# Mutating a minibinder against an archaeal glycosyltransferase

The target is a predicted glycosyltransferase from Archaea, or possibly one domain of it.

Target sequence: MDDVTFMIPAYNEEESIGALLDRIMMLYPDAEIIVVDNNSSDRTAEIAASRGVRVIFEGRQGKTNAMLAAFMNVRTEYAIMMDADCTYPPEDSAHLIDVLKGRGADVVLGSRLKGDVEDGAISRLNRIGNRILSLTATILYHPVSDVCTGHWAFRRRAIDYLVDVGLRYPGFELEAEMFSKLARSDLRIVEVPISYRRRSDEPKLSSLSDGFKIFRTLLMGRLKG

Starting binder: MTRKEIVKEKMIDILKEAYPDMSDEEAEKIIEKIRKSGKNPKSQKKLMKFISKVFGKDIAKFLDLLIDELSKKGDDALKLMWYYFAFLSLL

This is the structural model for those sequences.
Amino acid sequence: MDDVTFMIPAYNEEESIGALLDRIMMLYPDAEIIVVDNNSSDRTAEIAASRGVRVIFEGRQGKTNAMLAAFMNVRTEYAIMMDADCTYPPEDSAHLIDVLKGRGADVVLGSRLKGDVEDGAISRLNRIGNRILSLTATILYHPVSDVCTGHWAFRRRAIDYLVDVGLRYPGFELEAEMFSKLARSDLRIVEVPISYRRRSDEPKLSSLSDGFKIFRTLLMGRLKG
Amino acid sequence: MTRKEIVKEKMIDILKEAYPDMSDEEAEKIIEKIRKSGKNPKSQKKLMKFISKVFGKDIAKFLDLLIDELSKKGDDALKLMWYYFAFLSLL
């Protein structure tokens, strides 16, 4: 894993970021870690810095802005994106990298909907919504079971491609926008099952409004091709 | 597997998530009915009205532009779009 960078966008994750970083460092002591502090108002950046990992500040709020900052700073051949909220077990990251290396893939997505989801980690309404959005992506672009997944593995050339073509939508649209641009490229996308765990606190997502934004992003990506 | 077959499989998954007691045979019958409905021009007009009501006029206007663009580039994507919208109208 010395050829892998973990890219962790974080906004107000003081309760989870320390435990996540400790687990990554225990499992993958040779991996590089970049935390992007997306202008947190709590102790997120302080806690990350106390673990000795690289912390980058991105003042423009939005997961897309944080991830672009991380992409620009990755120097390894491979990288992992994962959320800072401990819902994506870092144990699965090794499998994503193995598939990336072994199957000639440029991007590997971790599908929660094909995997082992802890009871209560995704509401029934959100599972239906995620399947509907993934079906939208399948119709418009490329087969995918979980387009909204937050656990991604990248080969460096996929990162370079995304930086080159750019990412426009700052919010929850990031994954859909990345998928739409990667699916229209010559890069190879593979999807594998992953585990998913409950958050310790309630998600603050307005699923109807955010779902419409994601849906719109998928449609716009098809037109703007 | 063709894209059409993948889309059908995913629709069945959604139906069984929404209606856990639904059999595969029941889901397949619903899917076939939706597929036939999505090919009908009169049903397509009703579906665009439904989309405007549920998703808003801005999304409906954008879909009109997308449909025009897909018509220029290929039939299969447009057929899948109508099939999909018929499916969404039942949820």

None of these binders has been made or assayed, so every structure and outcome here is a prediction.

## Helix 1 and the surface around target Arg131

How does a mutant of the starting binder with R3I, E17Y, F62L and L63K fare?

Result: It is a far poorer predicted binder, with no reliable placement on the target. In the parent sequence, binder Glu17 forms salt bridges with target Arg127 and Arg131, which tyrosine cannot do. Binder Leu63 lies against target Leu219, where a charge may be unwelcome. No single mutation can be blamed.

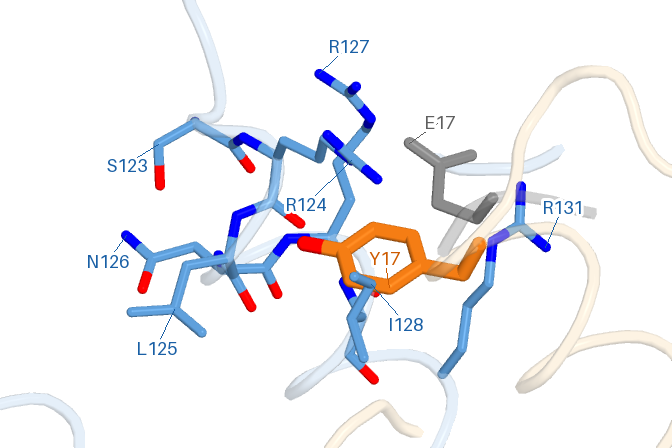
E17Y laid onto the parent's pose near target Arg127 and Arg131, with the old side chain gray, the new one orange and target residues blue. Throughout, dashed lines are the polar contacts of just the one model drawn; a bond that most other predictions lack is treated as absent in the text.

What does K10Q do on its own?

Result: It is predicted to strengthen binding greatly, and the mutant becomes the parent sequence. Like the lysine, Gln10 rests on target Leu135 and Thr138 and hydrogen-bonds to the backbone of Val144, but it adds a hydrogen bond to Thr138. Binder Asp13 also gains a salt bridge with target Arg131. A neutral amide probably suits this arginine-rich surface better than a positive charge.

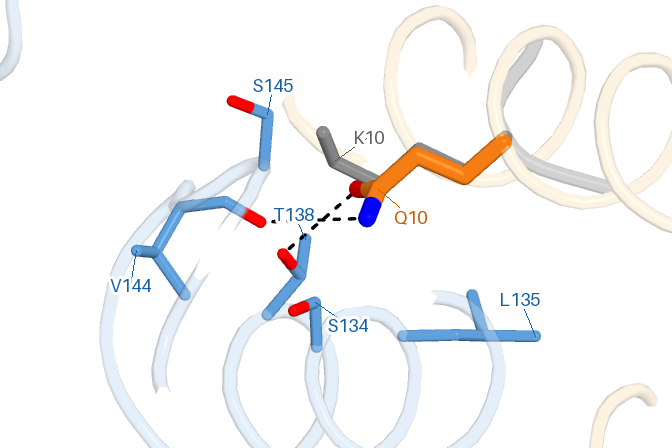
K10Q beside target Leu135, Thr138 and Val144.

Does shortening an acidic side chain with E17D matter?

Result: The mutation is predicted to be harmless but brings no gain, so the parent stays. Asp17 loses the salt bridge to target Arg127 while keeping the one to Arg131, the packing on Ile128 and the backbone hydrogen bond to Arg124. Either acid seems to serve.

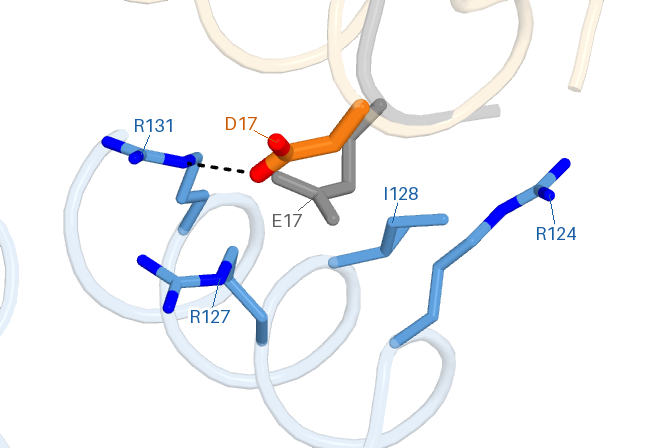
E17D among target Arg124, Arg127, Ile128 and Arg131.

What happens with V7K, D13M, E17K and M81Q together?

Result: The mutant falls far behind in the prediction and has no dependable pose. It removes both binder acids paired with target Arg131, turning one positive. It also makes Val7 and Met81 polar, where they had covered target Leu135, Ile139 and Leu140. Any of these changes could contribute.

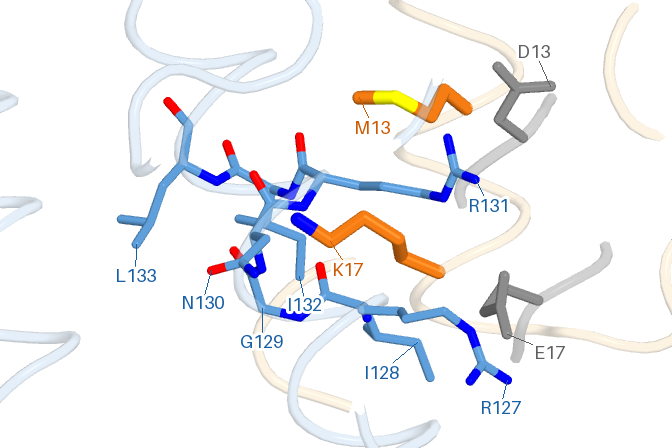
E17K and D13M laid onto the parent's pose near target Arg127, Ile128 and Arg131.

How do R3K, E17Q, F55Y and L66N compare with the parent?

Result: They are predicted to weaken binding. Lys3 preserves the arginine's hydrogen bonds, but neutral Gln17 loses its salt bridges and touches only target Ile128. Tyr55 keeps target Phe212 but not Phe215, and Asn66 gives up the leucine's packing on Arg222 and Leu223. Lost charge pairing and lost nonpolar contact may both matter.

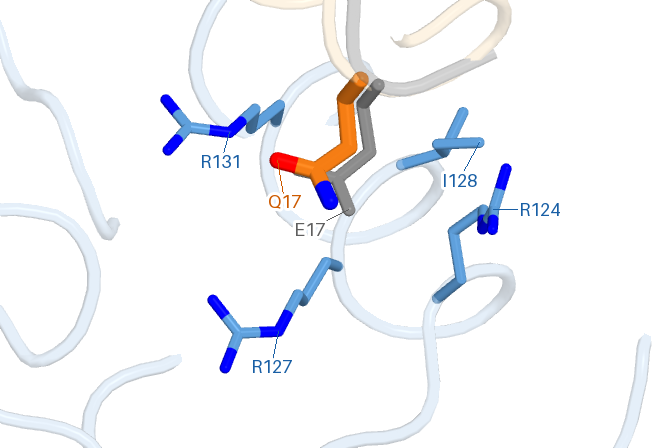
E17Q with target Arg124, Arg127, Ile128 and Arg131.

What is the effect of E17Y alone?

Result: It is predicted to be harmful. Tyr17 lies against target Arg127, Ile128 and Arg131 and hydrogen-bonds to Arg127, but the glutamate's salt bridges are gone. Since aspartate is tolerated, this suggests that negative charge matters more here than bulk.

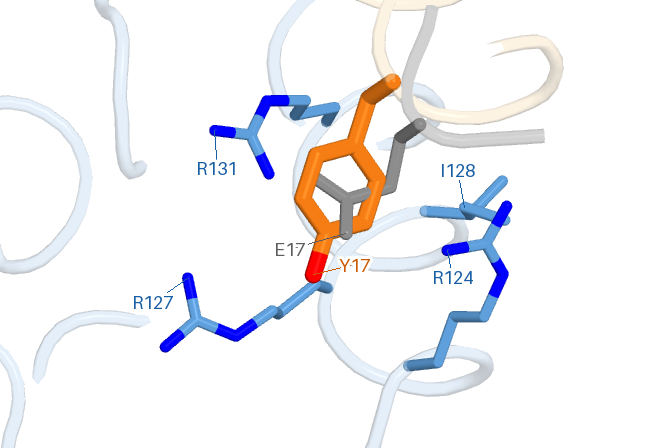
E17Y against target Arg127, Ile128 and Arg131.

Where does a mutant with R3N, E17P and L70A land?

Result: It lands far behind in the prediction, without a credible bound position. Proline removes the charge at binder position 17 and may distort helix 1, whose backbone there bonds to target Arg124. In the parent, Arg3 bonds to the backbone of target Thr138 and Ile139, while Leu70 only grazes Arg222.

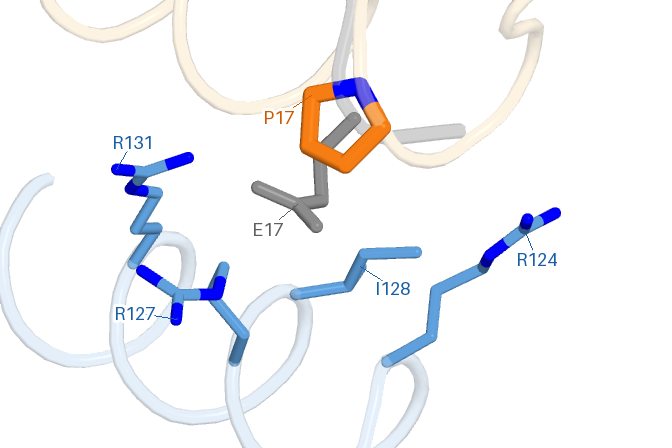
E17P near target Arg124, Arg127 and Arg131.

## Helix 4 along target Phe212 to Leu223

What comes of combining I6Q, D13I, I59Y and K73E?

Result: The mutant is a poorer predicted binder. Gln6 still touches target Pro143, and Glu73 replaces a like-charge encounter with target Arg222 by a salt bridge. However, Ile13 cannot pair with Arg131 as aspartate did, and Tyr59 trades Phe212 and Arg216 for Phe215. These losses may outweigh the new salt bridge.

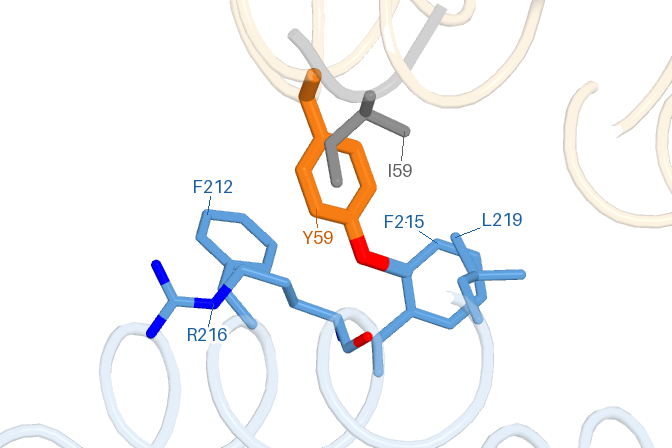
I59Y among target Phe212, Phe215, Arg216 and Leu219.

Do P20E, F62W and L65I change the outlook?

Result: They are predicted to be harmless, with no real advantage, and are not kept. The larger Trp62 adds target Leu219 to the phenylalanine's contacts with Met220 and Leu223. Meanwhile Ile65 slips off Leu223, and Glu20 hardly reaches Arg124, where proline had rested. Gains and losses may cancel.

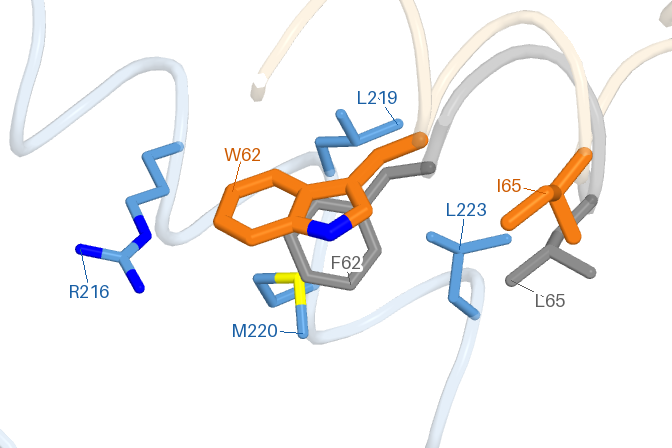
F62W and L65I near target Leu219, Met220 and Leu223.

## Helices 1 and 5 around target Ile128 to Leu140

How does the binder respond to V7F, E17L, L66D and Y84M?

Result: Predicted binding weakens sharply, and no trustworthy pose emerges. Leucine again strips the charge from binder position 17, and aspartate replaces a leucine that covered target Leu223. Val7 and Tyr84, which both sat on target Leu135 and Ile139, change shape too, so the causes cannot be separated.

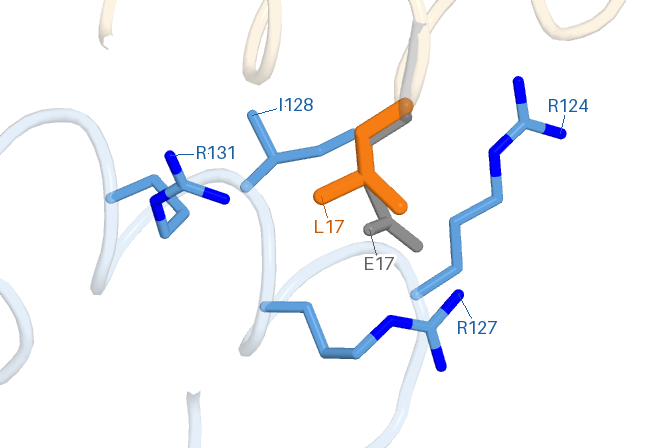
E17L near target Arg127, Ile128 and Arg131.

What about E17D, A18V, L80Q and Y84L?

Result: This mutant comes out ahead in the prediction and is the new parent. Asp17 pairs with both target Arg127 and Arg131, and Val18 adds packing on Ile128 that alanine lacked. Gln80 hydrogen-bonds to Arg222 and the Ile139 backbone. Leu84 loses the tyrosine's hydrogen bond to Thr136 and its contact with Leu135, yet stays on Thr136, Ile139 and Phe215. E17D alone made no difference, so the gain probably involves the other mutations.

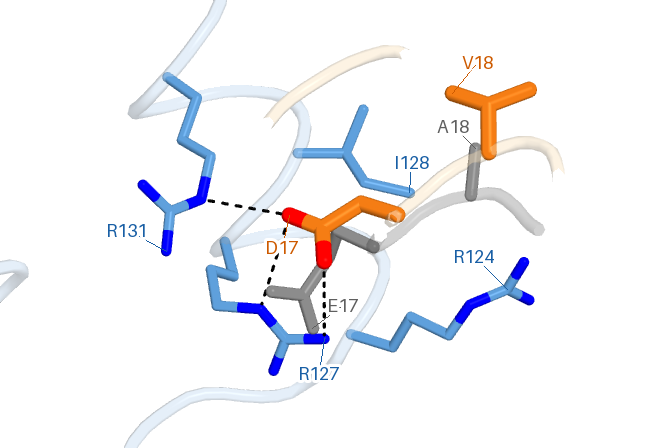
E17D and A18V beside target Arg124, Arg127, Ile128 and Arg131.

How do R3L, I6V, V7I and F87W affect the binder?

Result: Together they are predicted to be harmful. Ile7 adds contact with target Leu135, but Trp87 moves from Leu135 to Ile132, and the shorter Val6 scarcely reaches Pro143. Leu3 loses the arginine's hydrogen bond to the backbone of target Tyr141. The contacts do not single out a cause.

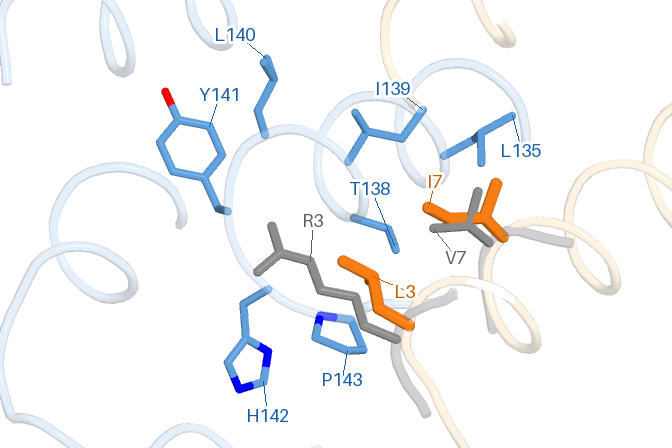
V7I and R3L near target Leu135, Thr138, Ile139 and Pro143.

## Helices 3 to 5 and the target's C-terminal end

What if R3L is combined with F62I and E69K?

Result: The mutant is a better predicted binder and takes over as parent. Ile62 sits on target Arg216, Leu219 and Met220, where phenylalanine had been touching only Leu223. Lys69 keeps the glutamate's packing on Leu223 and adds hydrogen bonds to the backbone of Arg222, Leu223 and Gly225. Exposed carbonyls at a helix end plausibly welcome a positive side chain. Leu3 again loses its hydrogen bond, which thus appears dispensable.

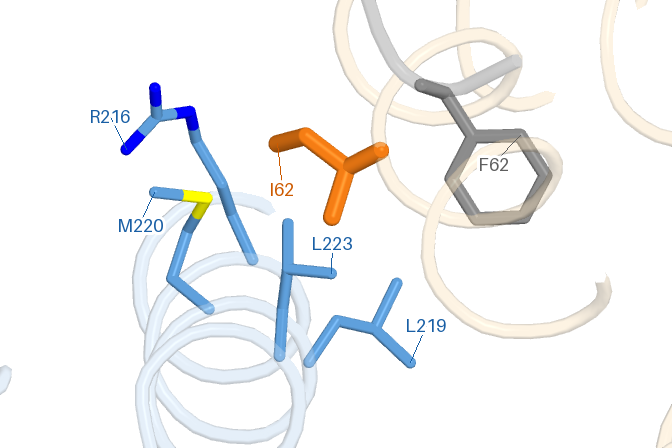
F62I among target Arg216, Leu219, Met220 and Leu223.

What follows from D58Y, M81A, F85Y and L88N?

Result: Binding is predicted to weaken greatly, and the binder shifts on the target. Tyr58 loses the aspartate's salt bridge to target Arg216. Ala81, Tyr85 and Asn88 give up packing on target Leu140, Phe215 and Ile132, respectively. Smaller or more polar side chains on helix 5 probably anchor this nonpolar surface less well.

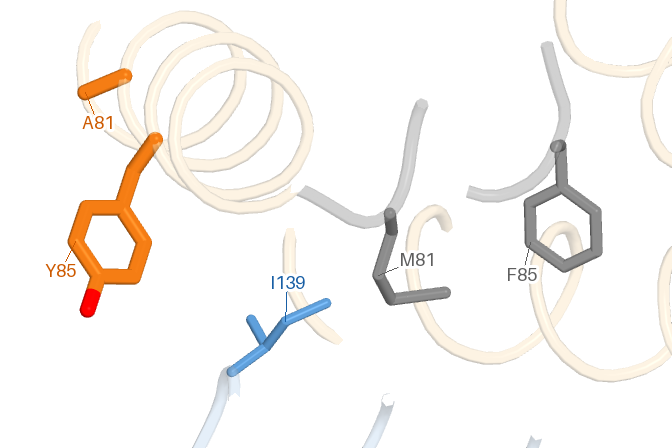
F85Y and M81A near target Ile139, with the old binder laid onto the new pose.

How does a mutant with L47A, D58E, G74N and Q80L perform?

Result: It is predicted to strengthen binding and replaces the parent. Glu58 keeps the salt bridge to target Arg216 and, being longer, also packs against it. Position 80 returns to leucine, still touching target Ile139. Binder positions 47 and 74 make no lasting target contact before or after, so the contacts cannot explain any part they play.

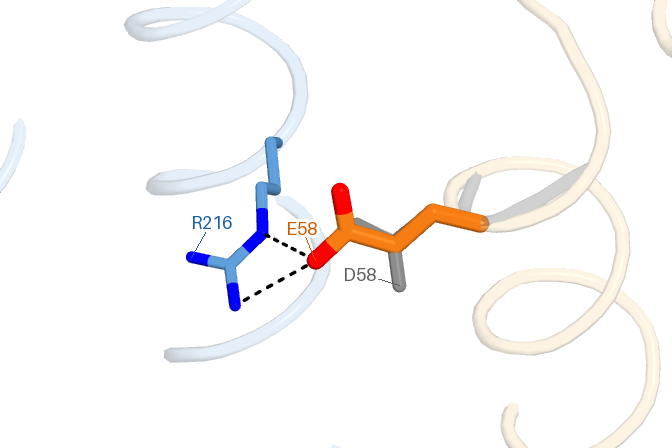
D58E beside target Arg216.

What do F55M, L63A, K73E and S89R bring?

Result: The set is predicted to be helpful and is carried forward. Flexible Met55 covers target Phe212 and Phe215 as phenylalanine did. Glu73 gains a salt bridge with target Arg222, although binder Asp75 loses its own. Ala63 largely withdraws from target Leu219, and position 89 still has no stable contact. K73E also appeared in a mutant that fell behind, so it cannot simply take the credit.

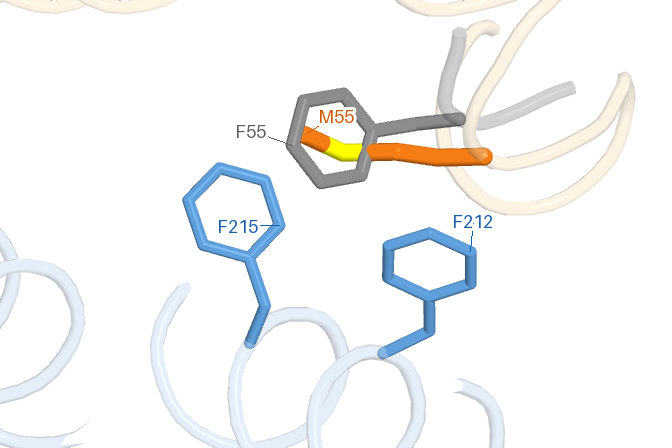
F55M against target Phe212 and Phe215.

## The resulting binder

This last mutant is the best overall, far ahead of the starting binder in the prediction and with a confidently modelled interface.

Final sequence: MTLKEIVKEQMIDILKDVYPDMSDEEAEKIIEKIRKSGKNPKSQKKAMKFISKVMGKEIAKIADLLIDKLSKENDDALKLMWYLFAFLRLL

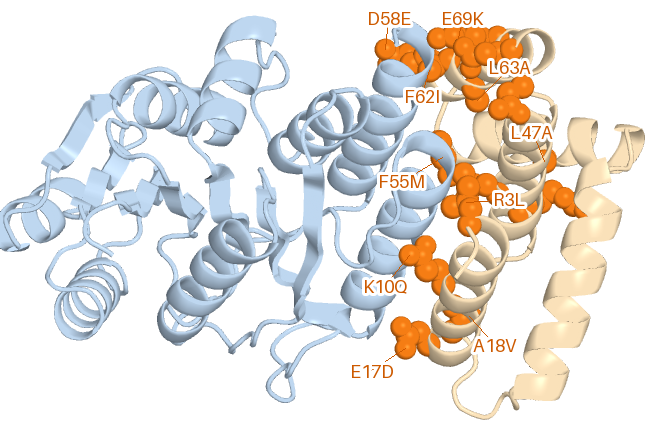
The whole final complex, with the target pale blue, the binder pale orange and side chains that differ from the start as orange spheres.

## What this target wants from a binder

The predictions favor nonpolar packing bordered by acids that meet the target's arginines. The clearest lessons come from single mutations: glutamine rather than lysine at binder position 10, beside target Thr138 and Val144, and an acid at 17, facing Arg127 and Arg131.

The remaining preferences are inferred from combined mutations and modelled contacts. They point to acids at binder positions 13, 58 and 73 for target Arg131, Arg216 and Arg222, and lysine at 69 for the target's C-terminal backbone. Nonpolar side chains at binder positions 7, 11, 14, 18, 81, 84 and 87 cover the stretch from target Ile128 to Leu140. Those at 55, 59, 62, 65, 66 and 88 cover Phe212 to Leu223, where methionine and isoleucine can stand in for phenylalanine at 55 and 62.

The predictions discourage removing the negative charge at 13, 17 or 58, putting proline within helix 1, and placing polar side chains at packing positions such as 7, 66, 81 and 88.